The target is a bacterial UPF0033 domain-containing protein.

Target sequence: MVEVDVRGLSCPIPVVKTKKAMEQNPGQTLAVLTDNETSRENVSRLAENWGYQVQVEKVAGGYRLLLTPNKS

Starting antibody Fv, with heavy and light chains each numbered sequentially: VH: QVQLEQSGAEVKKPGSSVKVSCKASGPSSLSHHVSWVRQAPGQGLEWMGRILPVRDVRNYAQKFQGRVTFTADKSTATSYMELRSLKSEDTAVYYCARDVYLLTGDILDVWGLGTTVTVSS VL: DIVMTQSPLSLPVIPGEPASISCRSSQSLSNSAGFNYLDWYLQKPGQSPQLLIYLASYRDSGVPDRFSGSGSGTDFTLTISRVEAEDVGVYYCLQTFNVRSYTFGGGTKLEIK

A model of the two together, with the target as the first chain:
């Protein structure tokens, strides 16, 4: 599982880093650590656009997003 | 700059199929969606759906579900739209558009010139 | 599907005067972060559509300052502060809130009186 920490980062950087991680790790589940609603929403929308299932877990200080690639 | 080159005009009989191509030229990547939009004569724009070639993800507008198929050839940077069981109502200009993620929005930032499909008996 | 309703259908304008075009959606286009998934396109006579405004209020590169977008939720407005002859064409709003099912408004034809 690949971890992507985007806490403390401003729009659009969380999306840019997450997209790069998806491209560099095709077929792998990603765990994205966010600390605000904007990052959670924008990363979730990106993942949906790219054919990932999104599971959101509220954690201390933000959200942990589990991005599971759909079968191709 | 990216340009989208579409295949030429077609005249079709009712009940047949049409396949329109959309080739990206210039610096391009297949890491974006291609949206398909049609416009009947004197009418507004109608979104048909989109494809993300790199992930092989497709979304079809409900109206076209079951009649349209999107495909892509990554080696030639070409996307295709095939519409089956043509009716006279399918007479339209068919556009492809590059569908990119900017900030958090999905925008149609580059459009092809359109392909006129005429369905007549 | 989210229904998009534009008004007016036709908008005749005197050059130099302001113009305002309305787009209303059947459900909110706002997400919890406050982004509004509503775009504006212009189709000039004989041309392909071109992007003007995205996310309700962001001007695309190269779009003149006289174009501005406003609104949120279900009600959106495109404003042209001073209409010029080159602004004629049909204006469309587009919702992309549902990434699986975009819908255009019916269009507003801007004409010079």
């Amino acid at each position: 599982m690949v971890e992507v920490d985007v806490r403390g980062l401003s729009c659009p950087i969380p999306v840019v880093k997450t997209k790069k991680a998806m491209e560099q790790n095709p077929g792998q589940t990603l765990a994205v650590l966010t600390d605000n609603e904007t990052s959670r929403e924008n990363v979730s929308r990106l993942a949906e656009n790219w054919g990932y299932q999104v599971q959101v877990e509220k954690v201390a200080g933000g959200y942990r997003l589990l991005l599971t690639p759909n079968k191709s | 700059q990216v340009q989208l080159e579409q295949s030429g005009a077609e005249v079709k009989k009712p009940g047949s199929s049409v396949k329109v191509s959309c080739k990206a030229s210039g610096p391009s990547s297949l890491s974006h969606h291609v949206s398909w939009v049609r416009q009947a004569p004197g009418q507004g724009l109608e979104w048909m759906g989109r494809i993300l070639p790199v992930r092989d993800v497709r979304n079809y507008a409900q109206k076209f579900q079951g009649r349209v198929t999107f495909t892509a050839d990554k080696s030639t940077a070409t996307s295709y739209m095939e519409l089956r069981s043509l009716k006279s109502e399918d007479t339209a200009v068919y556009y492809c558009a590059r569908d990119v993620y900017l900030l958090t929005g999905d925008i149609l930032d580059v459009w092809g010139l359109g392909t006129t499909v005429t369905v007549s008996s | 599907d989210i229904v998009m309703t534009q008004s007016p259908l036709s908008l005749p304008v005197i050059p130099g005067e302001p113009a305002s075009i309305s787009c209303r959606s059947s459900q909110s286009l706002s997400n919890s972060a406050g982004f509004n998934y509503l775009d504006w396109y212009l189709q000039k006579p004989g041309q392909s559509p071109q992007l003007l405004i995205y996310l309700a209020s962001y001007r695309d590169s190269g779009v003149p300052d006289r174009f501005s977008g406003s609104g949120s939720g279900t009600d959106f407005t495109l404003t042209i502060s001073r209409v010029e002859a080159e602004d004629v064409g049909v204006y469309y709003c587009l919702q992309t809130f549902n990434v699986r099912s975009y819908t255009f408004g019916g269009g507003t034809k801007l004409e010079i009186k």

All structures and binding effects described here are computed predictions, and none has been measured.

## Variant 1

What happens when heavy Ser31 goes to Leu, light Ser32 to Arg and light Phe97 to Gln?

The variant is predicted to bind far worse, and the starting design remains the template. In the template, heavy Ser31 rests against target Trp50, light Ser32 hydrogen-bonds to target Glu37, Arg40 and Glu41, and the light Phe97 backbone bonds to target Arg45. The variant has no reliable pose, so no single replacement can be blamed.

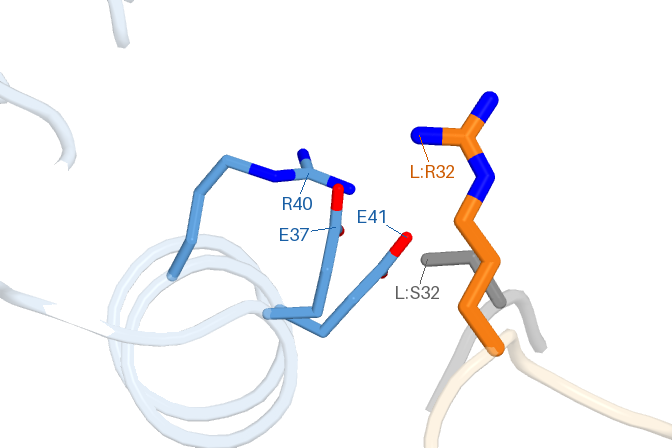
Light Ser32 to Arg is overlaid on the template's pose near target Glu37, Arg40 and Glu41, with the old side chain gray, the new one orange and the target blue. Each close-up shows one of several predicted models, with close polar atoms joined by dashes; the text follows the consensus of the predictions, so the two can differ.

## Variant 2

How do heavy Arg55 to Trp and light Phe97 to Tyr fare?

They are predicted to impair binding severely, and neither is kept. Arg55, in CDR-H2, lies against target Trp50 and hydrogen-bonds to its backbone. A rigid indole may struggle to copy that reach, but the new contacts are too uncertain to tell.

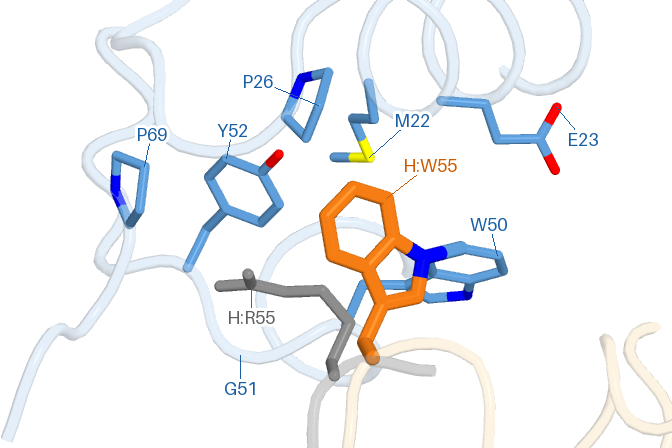
Heavy Arg55 to Trp is shown with target Trp50, Gly51 and Tyr52.

## Variant 3

What follows from light Asn31 to Asp and light Tyr37 to Gly?

Predicted binding is much worse, so the template stays. These CDR-L1 residues originally touch target Glu41 and Arg45, respectively. No dependable pose emerges, though Asp would bring a negative charge near Glu41 and Gly would remove the ring beside Arg45.

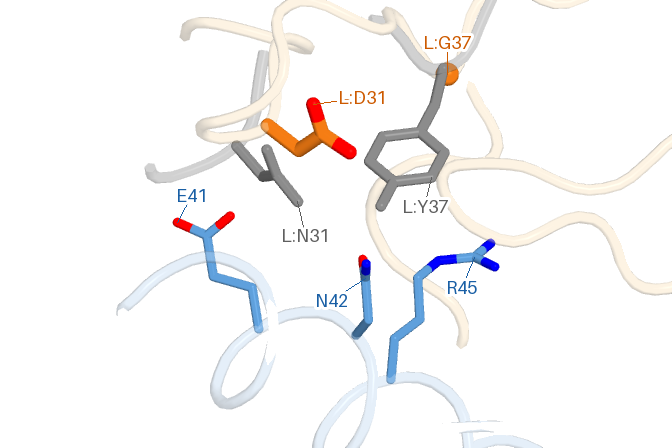
Light Asn31 to Asp and Tyr37 to Gly appear with target Glu41, Asn42 and Arg45.

## Variant 4

What do heavy Asp106 to His and light Phe97 to Met do?

The pair is predicted to bind far worse and is dropped. Asp106, in CDR-H3, forms a salt bridge with target Arg45 and a hydrogen bond with target Asn49, and His lacks its negative charge. The variant cannot be placed with confidence, and the loss of Phe97 could also be responsible.

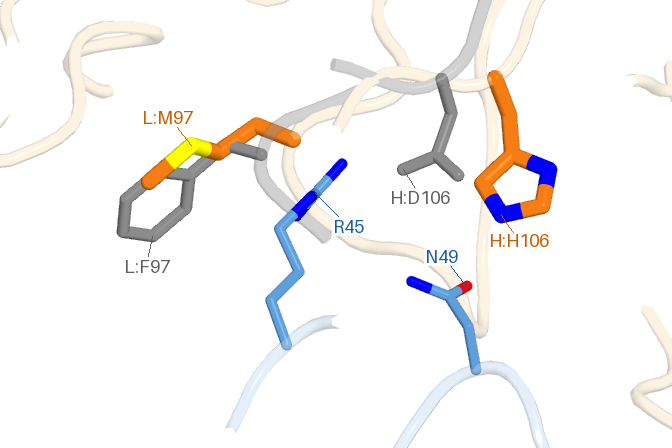
Heavy Asp106 to His and light Phe97 to Met are drawn with target Arg45 and Asn49.

## Variant 5

What is the effect of heavy Thr104 to Asp with heavy Asp106 to Gly?

These replacements are predicted to impair binding greatly, leaving the template unchanged. Thr104 hydrogen-bonds to target Asn42 and, through its backbone, to target Arg45. Moving the loop's acid from 106 to 104 gives no trustworthy pose, perhaps because a charge helps only when well placed.

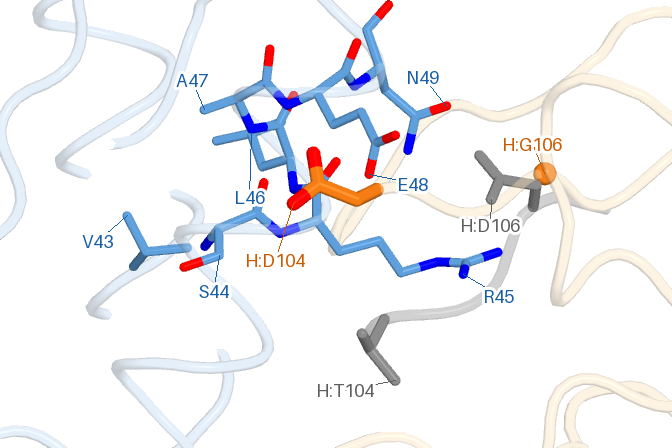
Heavy Thr104 to Asp and Asp106 to Gly are overlaid on the template's pose near target Arg45 and Asn49.

## Variant 6

How does a variant with heavy Tyr101 to Val and light Ser32 to Tyr compare?

It is predicted to bind worse and is set aside. Heavy Tyr101 contacts target Val15, Arg45 and Leu46 and bonds to the target Asn42 backbone, whereas Val reaches only target Asn49. Light Tyr32 leans on target Glu37 and Glu41, trading serine's hydrogen bonds for one backbone bond to Glu41. Heavy Ser31 and Val54 also leave target Trp50, suggesting a shifted fit.

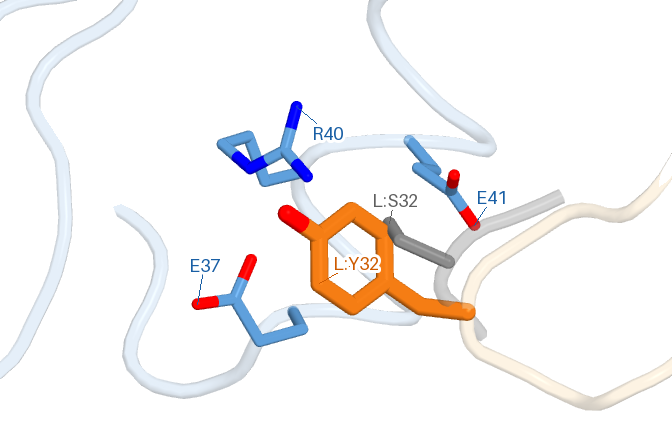
Light Ser32 to Tyr is shown with target Glu37, Arg40 and Glu41.

## Variant 7

What comes of heavy Ser31 to Thr and light Val99 to Tyr?

The pair is predicted to improve binding, and this variant becomes the template. Light Tyr99, in CDR-L3, keeps valine's contacts with target Arg45 and Glu48, extends to target Asn49 and hydrogen-bonds to Glu48. A broad ring with a polar tip plausibly suits this polar helix face. Heavy Thr31 only grazes target Glu23 and Trp50, but its share cannot be separated.

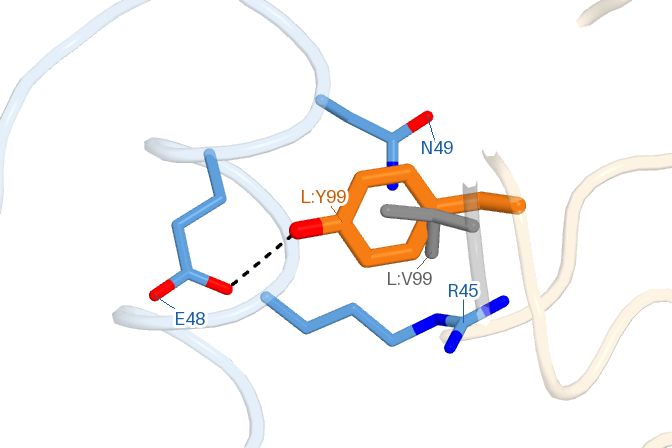
Light Val99 to Tyr appears with target Arg45, Glu48 and Asn49.

## Variant 8

What happens with heavy Arg50 to Phe, light Ser32 to Asn and light Phe35 to Asn?

The variant is predicted to bind much worse, and all three are discarded. In the template, heavy Arg50 hydrogen-bonds to target Asn49, light Ser32 bonds to target Glu41, and light Phe35 covers target Cys11. No reliable pose remains, but a Phe side chain cannot donate that bond to Asn49, and Asn offers Cys11 little nonpolar surface.

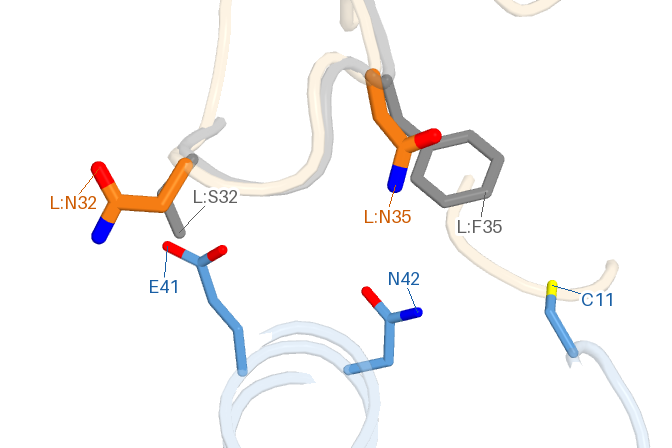
Light Phe35 to Asn and Ser32 to Asn are drawn with target Cys11, Glu41 and Asn42.

## Variant 9

How do heavy Leu103 to Gly and light Asp60 to Phe affect the design?

They are predicted to improve binding, and both enter the template. Heavy Leu103 touches target Pro12, while Gly instead makes a backbone hydrogen bond to target Asn42, possibly because the loop can settle closer. Light position 60 has no lasting target contact either way. Heavy Thr104 loses its own bond to Asn42, so the contacts explain the gain only partly.

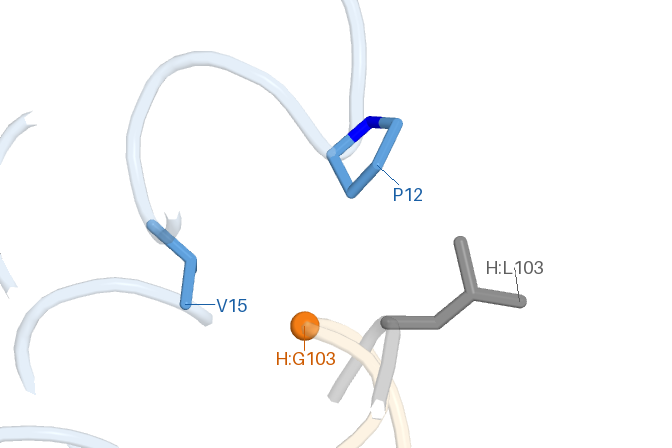
Heavy Leu103 to Gly is shown with target Pro12 and Val15.

## Variant 10

What results from heavy Arg50 to Lys, light Asn31 to Ser and light Ser32 to Arg?

This variant is predicted to bind better and takes over as the template. Heavy Lys50 preserves the hydrogen bond to target Asn49. Light Ser31 bonds to target Glu41, which Asn only brushes, and light Arg32 exchanges serine's hydrogen bonds for a salt bridge with target Glu37. Donors and a positive charge seem to suit this acidic patch. Arg32 also appears in variant 1, so its context evidently matters.

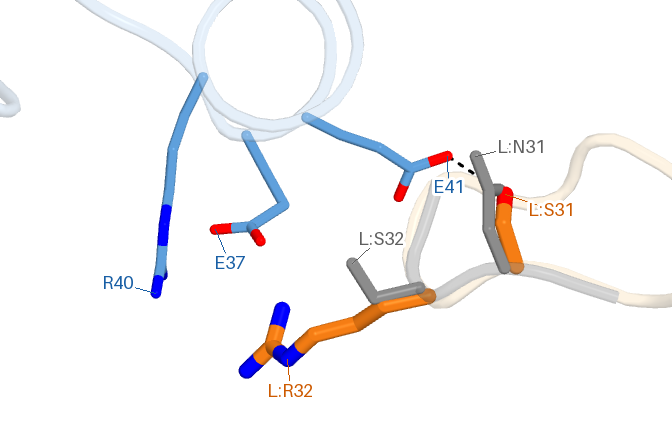
Light Ser32 to Arg and Asn31 to Ser appear with target Glu37, Arg40 and Glu41.

## Variant 11

What do heavy Arg55 to Asn and light Tyr37 to Asp bring?

They are predicted to impair binding sharply and are not kept. Heavy Asn55 still bonds to the target Trp50 backbone but lacks arginine's packing against target Trp50 and Tyr52. Light Asp37 replaces ring contact with a salt bridge to target Arg45, while light Phe97 loses its bond to Arg45 and light Ser31 its bond to target Glu41. The new charge pair apparently cannot offset these losses.

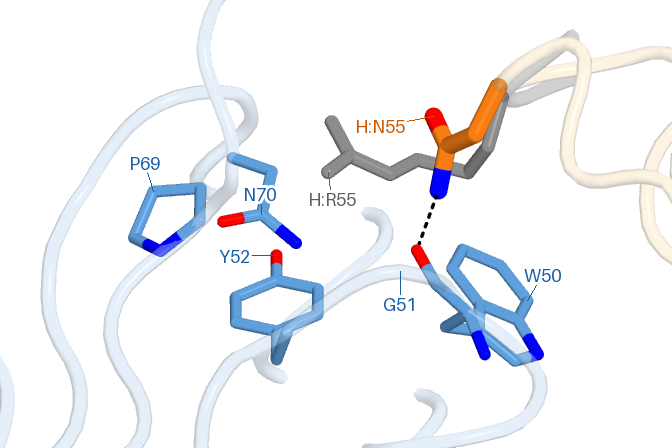
Heavy Arg55 to Asn is drawn with target Trp50, Gly51 and Tyr52.

## Variant 12

How do heavy Thr31 to Gln, light Ser31 to Arg and light Arg32 to Ile fare?

Predicted binding is far worse, and the template stands. Heavy Gln31 keeps a backbone bond to target Lys19 but loses contact with target Trp50. Light Arg31 gives up the hydrogen bond to target Glu41 and approaches target Arg45, where repulsion is likely. Light Ile32 touches target Glu37 without a salt bridge.

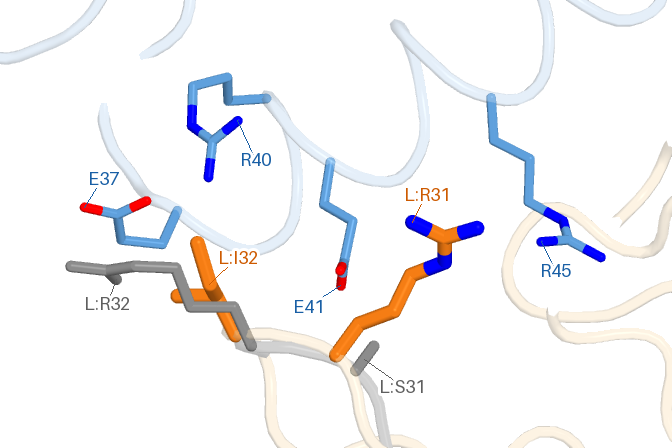
Light Arg32 to Ile and Ser31 to Arg are shown with target Glu37, Glu41 and Arg45.

## Variant 13

What follows from heavy Thr31 to Trp and heavy Arg55 to Ala?

The variant is predicted to bind worse, so neither replacement carries forward. Trp31 retains threonine's contacts and adds target Glu23. Ala55, however, scarcely reaches target Trp50, losing the hydrogen bond there and the contact with target Tyr52, and heavy Val54 leaves Trp50 too. The lost arginine is the likelier cause.

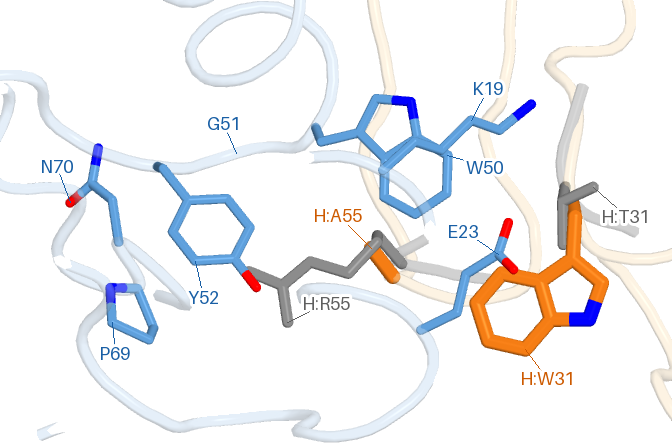
Heavy Thr31 to Trp and Arg55 to Ala appear with target Lys19, Glu23, Trp50 and Tyr52.

## Variant 14

What is the effect of heavy Tyr101 to Leu and heavy Ile107 to Ala?

The pair is predicted to improve binding and joins the template. Leu101 keeps only target Val15 among tyrosine's partners, and position 107 has no steady contact before or after. Heavy Thr31 gains a hydrogen bond to target Glu23 and heavy Thr104 reaches target Pro12, while light Arg32 loses its salt bridge. Leu may fit Val15 well, which Val misses in variant 6, but the contacts do not clearly explain the gain.

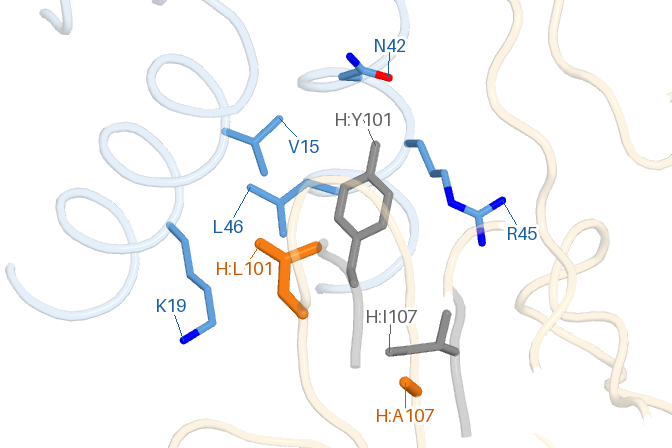
Heavy Tyr101 to Leu and Ile107 to Ala are drawn with target Val15, Asn42, Arg45 and Leu46.

## Variant 15

What happens with heavy Lys50 to Arg and heavy Thr104 to Val?

Predicted binding is essentially unchanged, and the template is retained. Arg50 bonds to target Asn49 as Lys does, and Val104 matches threonine's contacts with target Pro12 and Asn42, suggesting the hydroxyl is dispensable here. Heavy Asp106 loses its salt bridge to target Arg45 with no evident net cost.

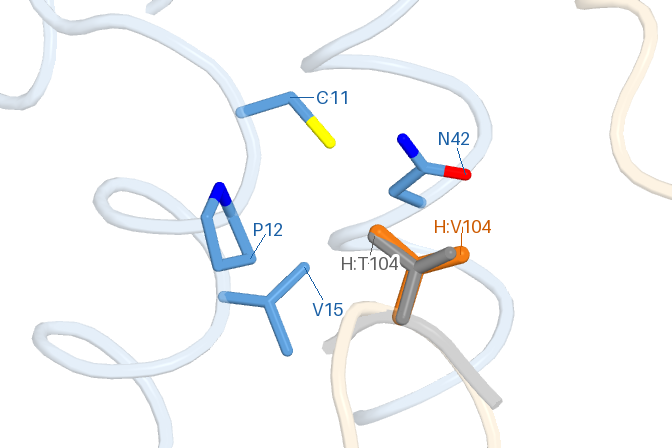
Heavy Thr104 to Val is shown with target Cys11, Pro12, Val15 and Asn42.

## Variant 16

What comes of heavy Leu52 to Glu, heavy Asp56 to Ala and light Tyr99 to Thr?

They are predicted to impair binding badly and are dropped. In the template, heavy Leu52 sits against target Trp50, heavy Asp56 grazes target Ser72, and light Tyr99 spans target Arg45, Glu48 and Asn49. The new pose is uncertain, but charge beside Trp50 and a shorter side chain at 99 could both hurt.

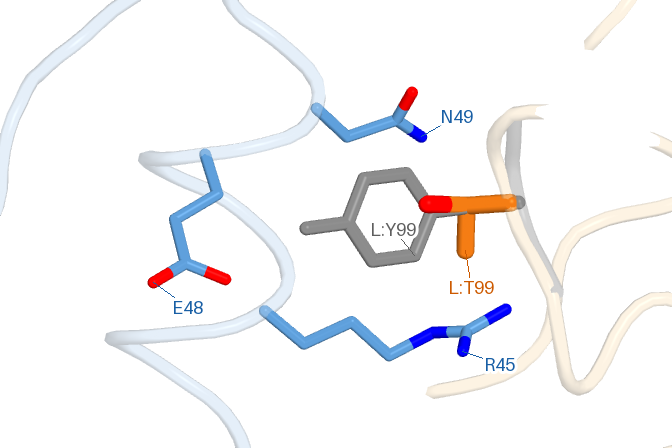
Light Tyr99 to Thr is overlaid on the template's pose near target Arg45, Glu48 and Asn49.

## What the predictions favor

Variant 14 is the best design overall, predicted to bind far better than the start, with a confidently modelled interface. It carries heavy Thr31, Lys50, Leu101, Gly103 and Ala107, and light Ser31, Arg32, Phe60 and Tyr99.

Final sequence: VH: QVQLEQSGAEVKKPGSSVKVSCKASGPSSLTHHVSWVRQAPGQGLEWMGKILPVRDVRNYAQKFQGRVTFTADKSTATSYMELRSLKSEDTAVYYCARDVLLGTGDALDVWGLGTTVTVSS VL: DIVMTQSPLSLPVIPGEPASISCRSSQSLSSRAGFNYLDWYLQKPGQSPQLLIYLASYRFSGVPDRFSGSGSGTDFTLTISRVEAEDVGVYYCLQTFNYRSYTFGGGTKLEIK

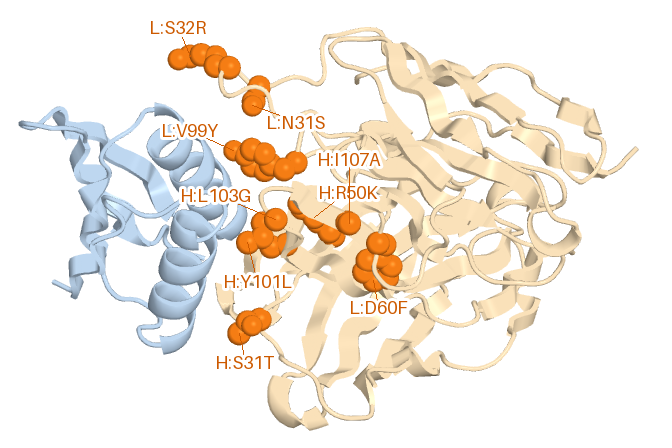
The final complex has the target in pale blue, the binder in pale orange and the side chains that differ from the start as orange spheres.

Because every variant combines replacements, preferences at single positions are inferences. The interface centres on the helical stretch of the target from Thr38 to Trp50. Around target Trp50, the predictions favor nonpolar heavy Leu52 and Val54, plus the long, hydrogen-bonding heavy Arg55. Target Asn49 suits a donor, Lys or Arg, at heavy 50. Target Arg45 and Glu48 favor aromatic light Tyr37 and Tyr99, with Arg45 also met by the light Thr96 and Phe97 backbones and acidic heavy Asp106. Target Glu41 suits a small donor at light 31, and target Cys11, Pro12 and Val15 take nonpolar contact from light Phe35, heavy Thr104 and heavy Leu101.

The predictions argue against replacing heavy Arg55, heavy Asp106, light Tyr37 or light Phe97, since every variant that does so fares worse. They also disfavor charge at heavy 52 and a long basic side chain at light 31, within reach of target Arg45.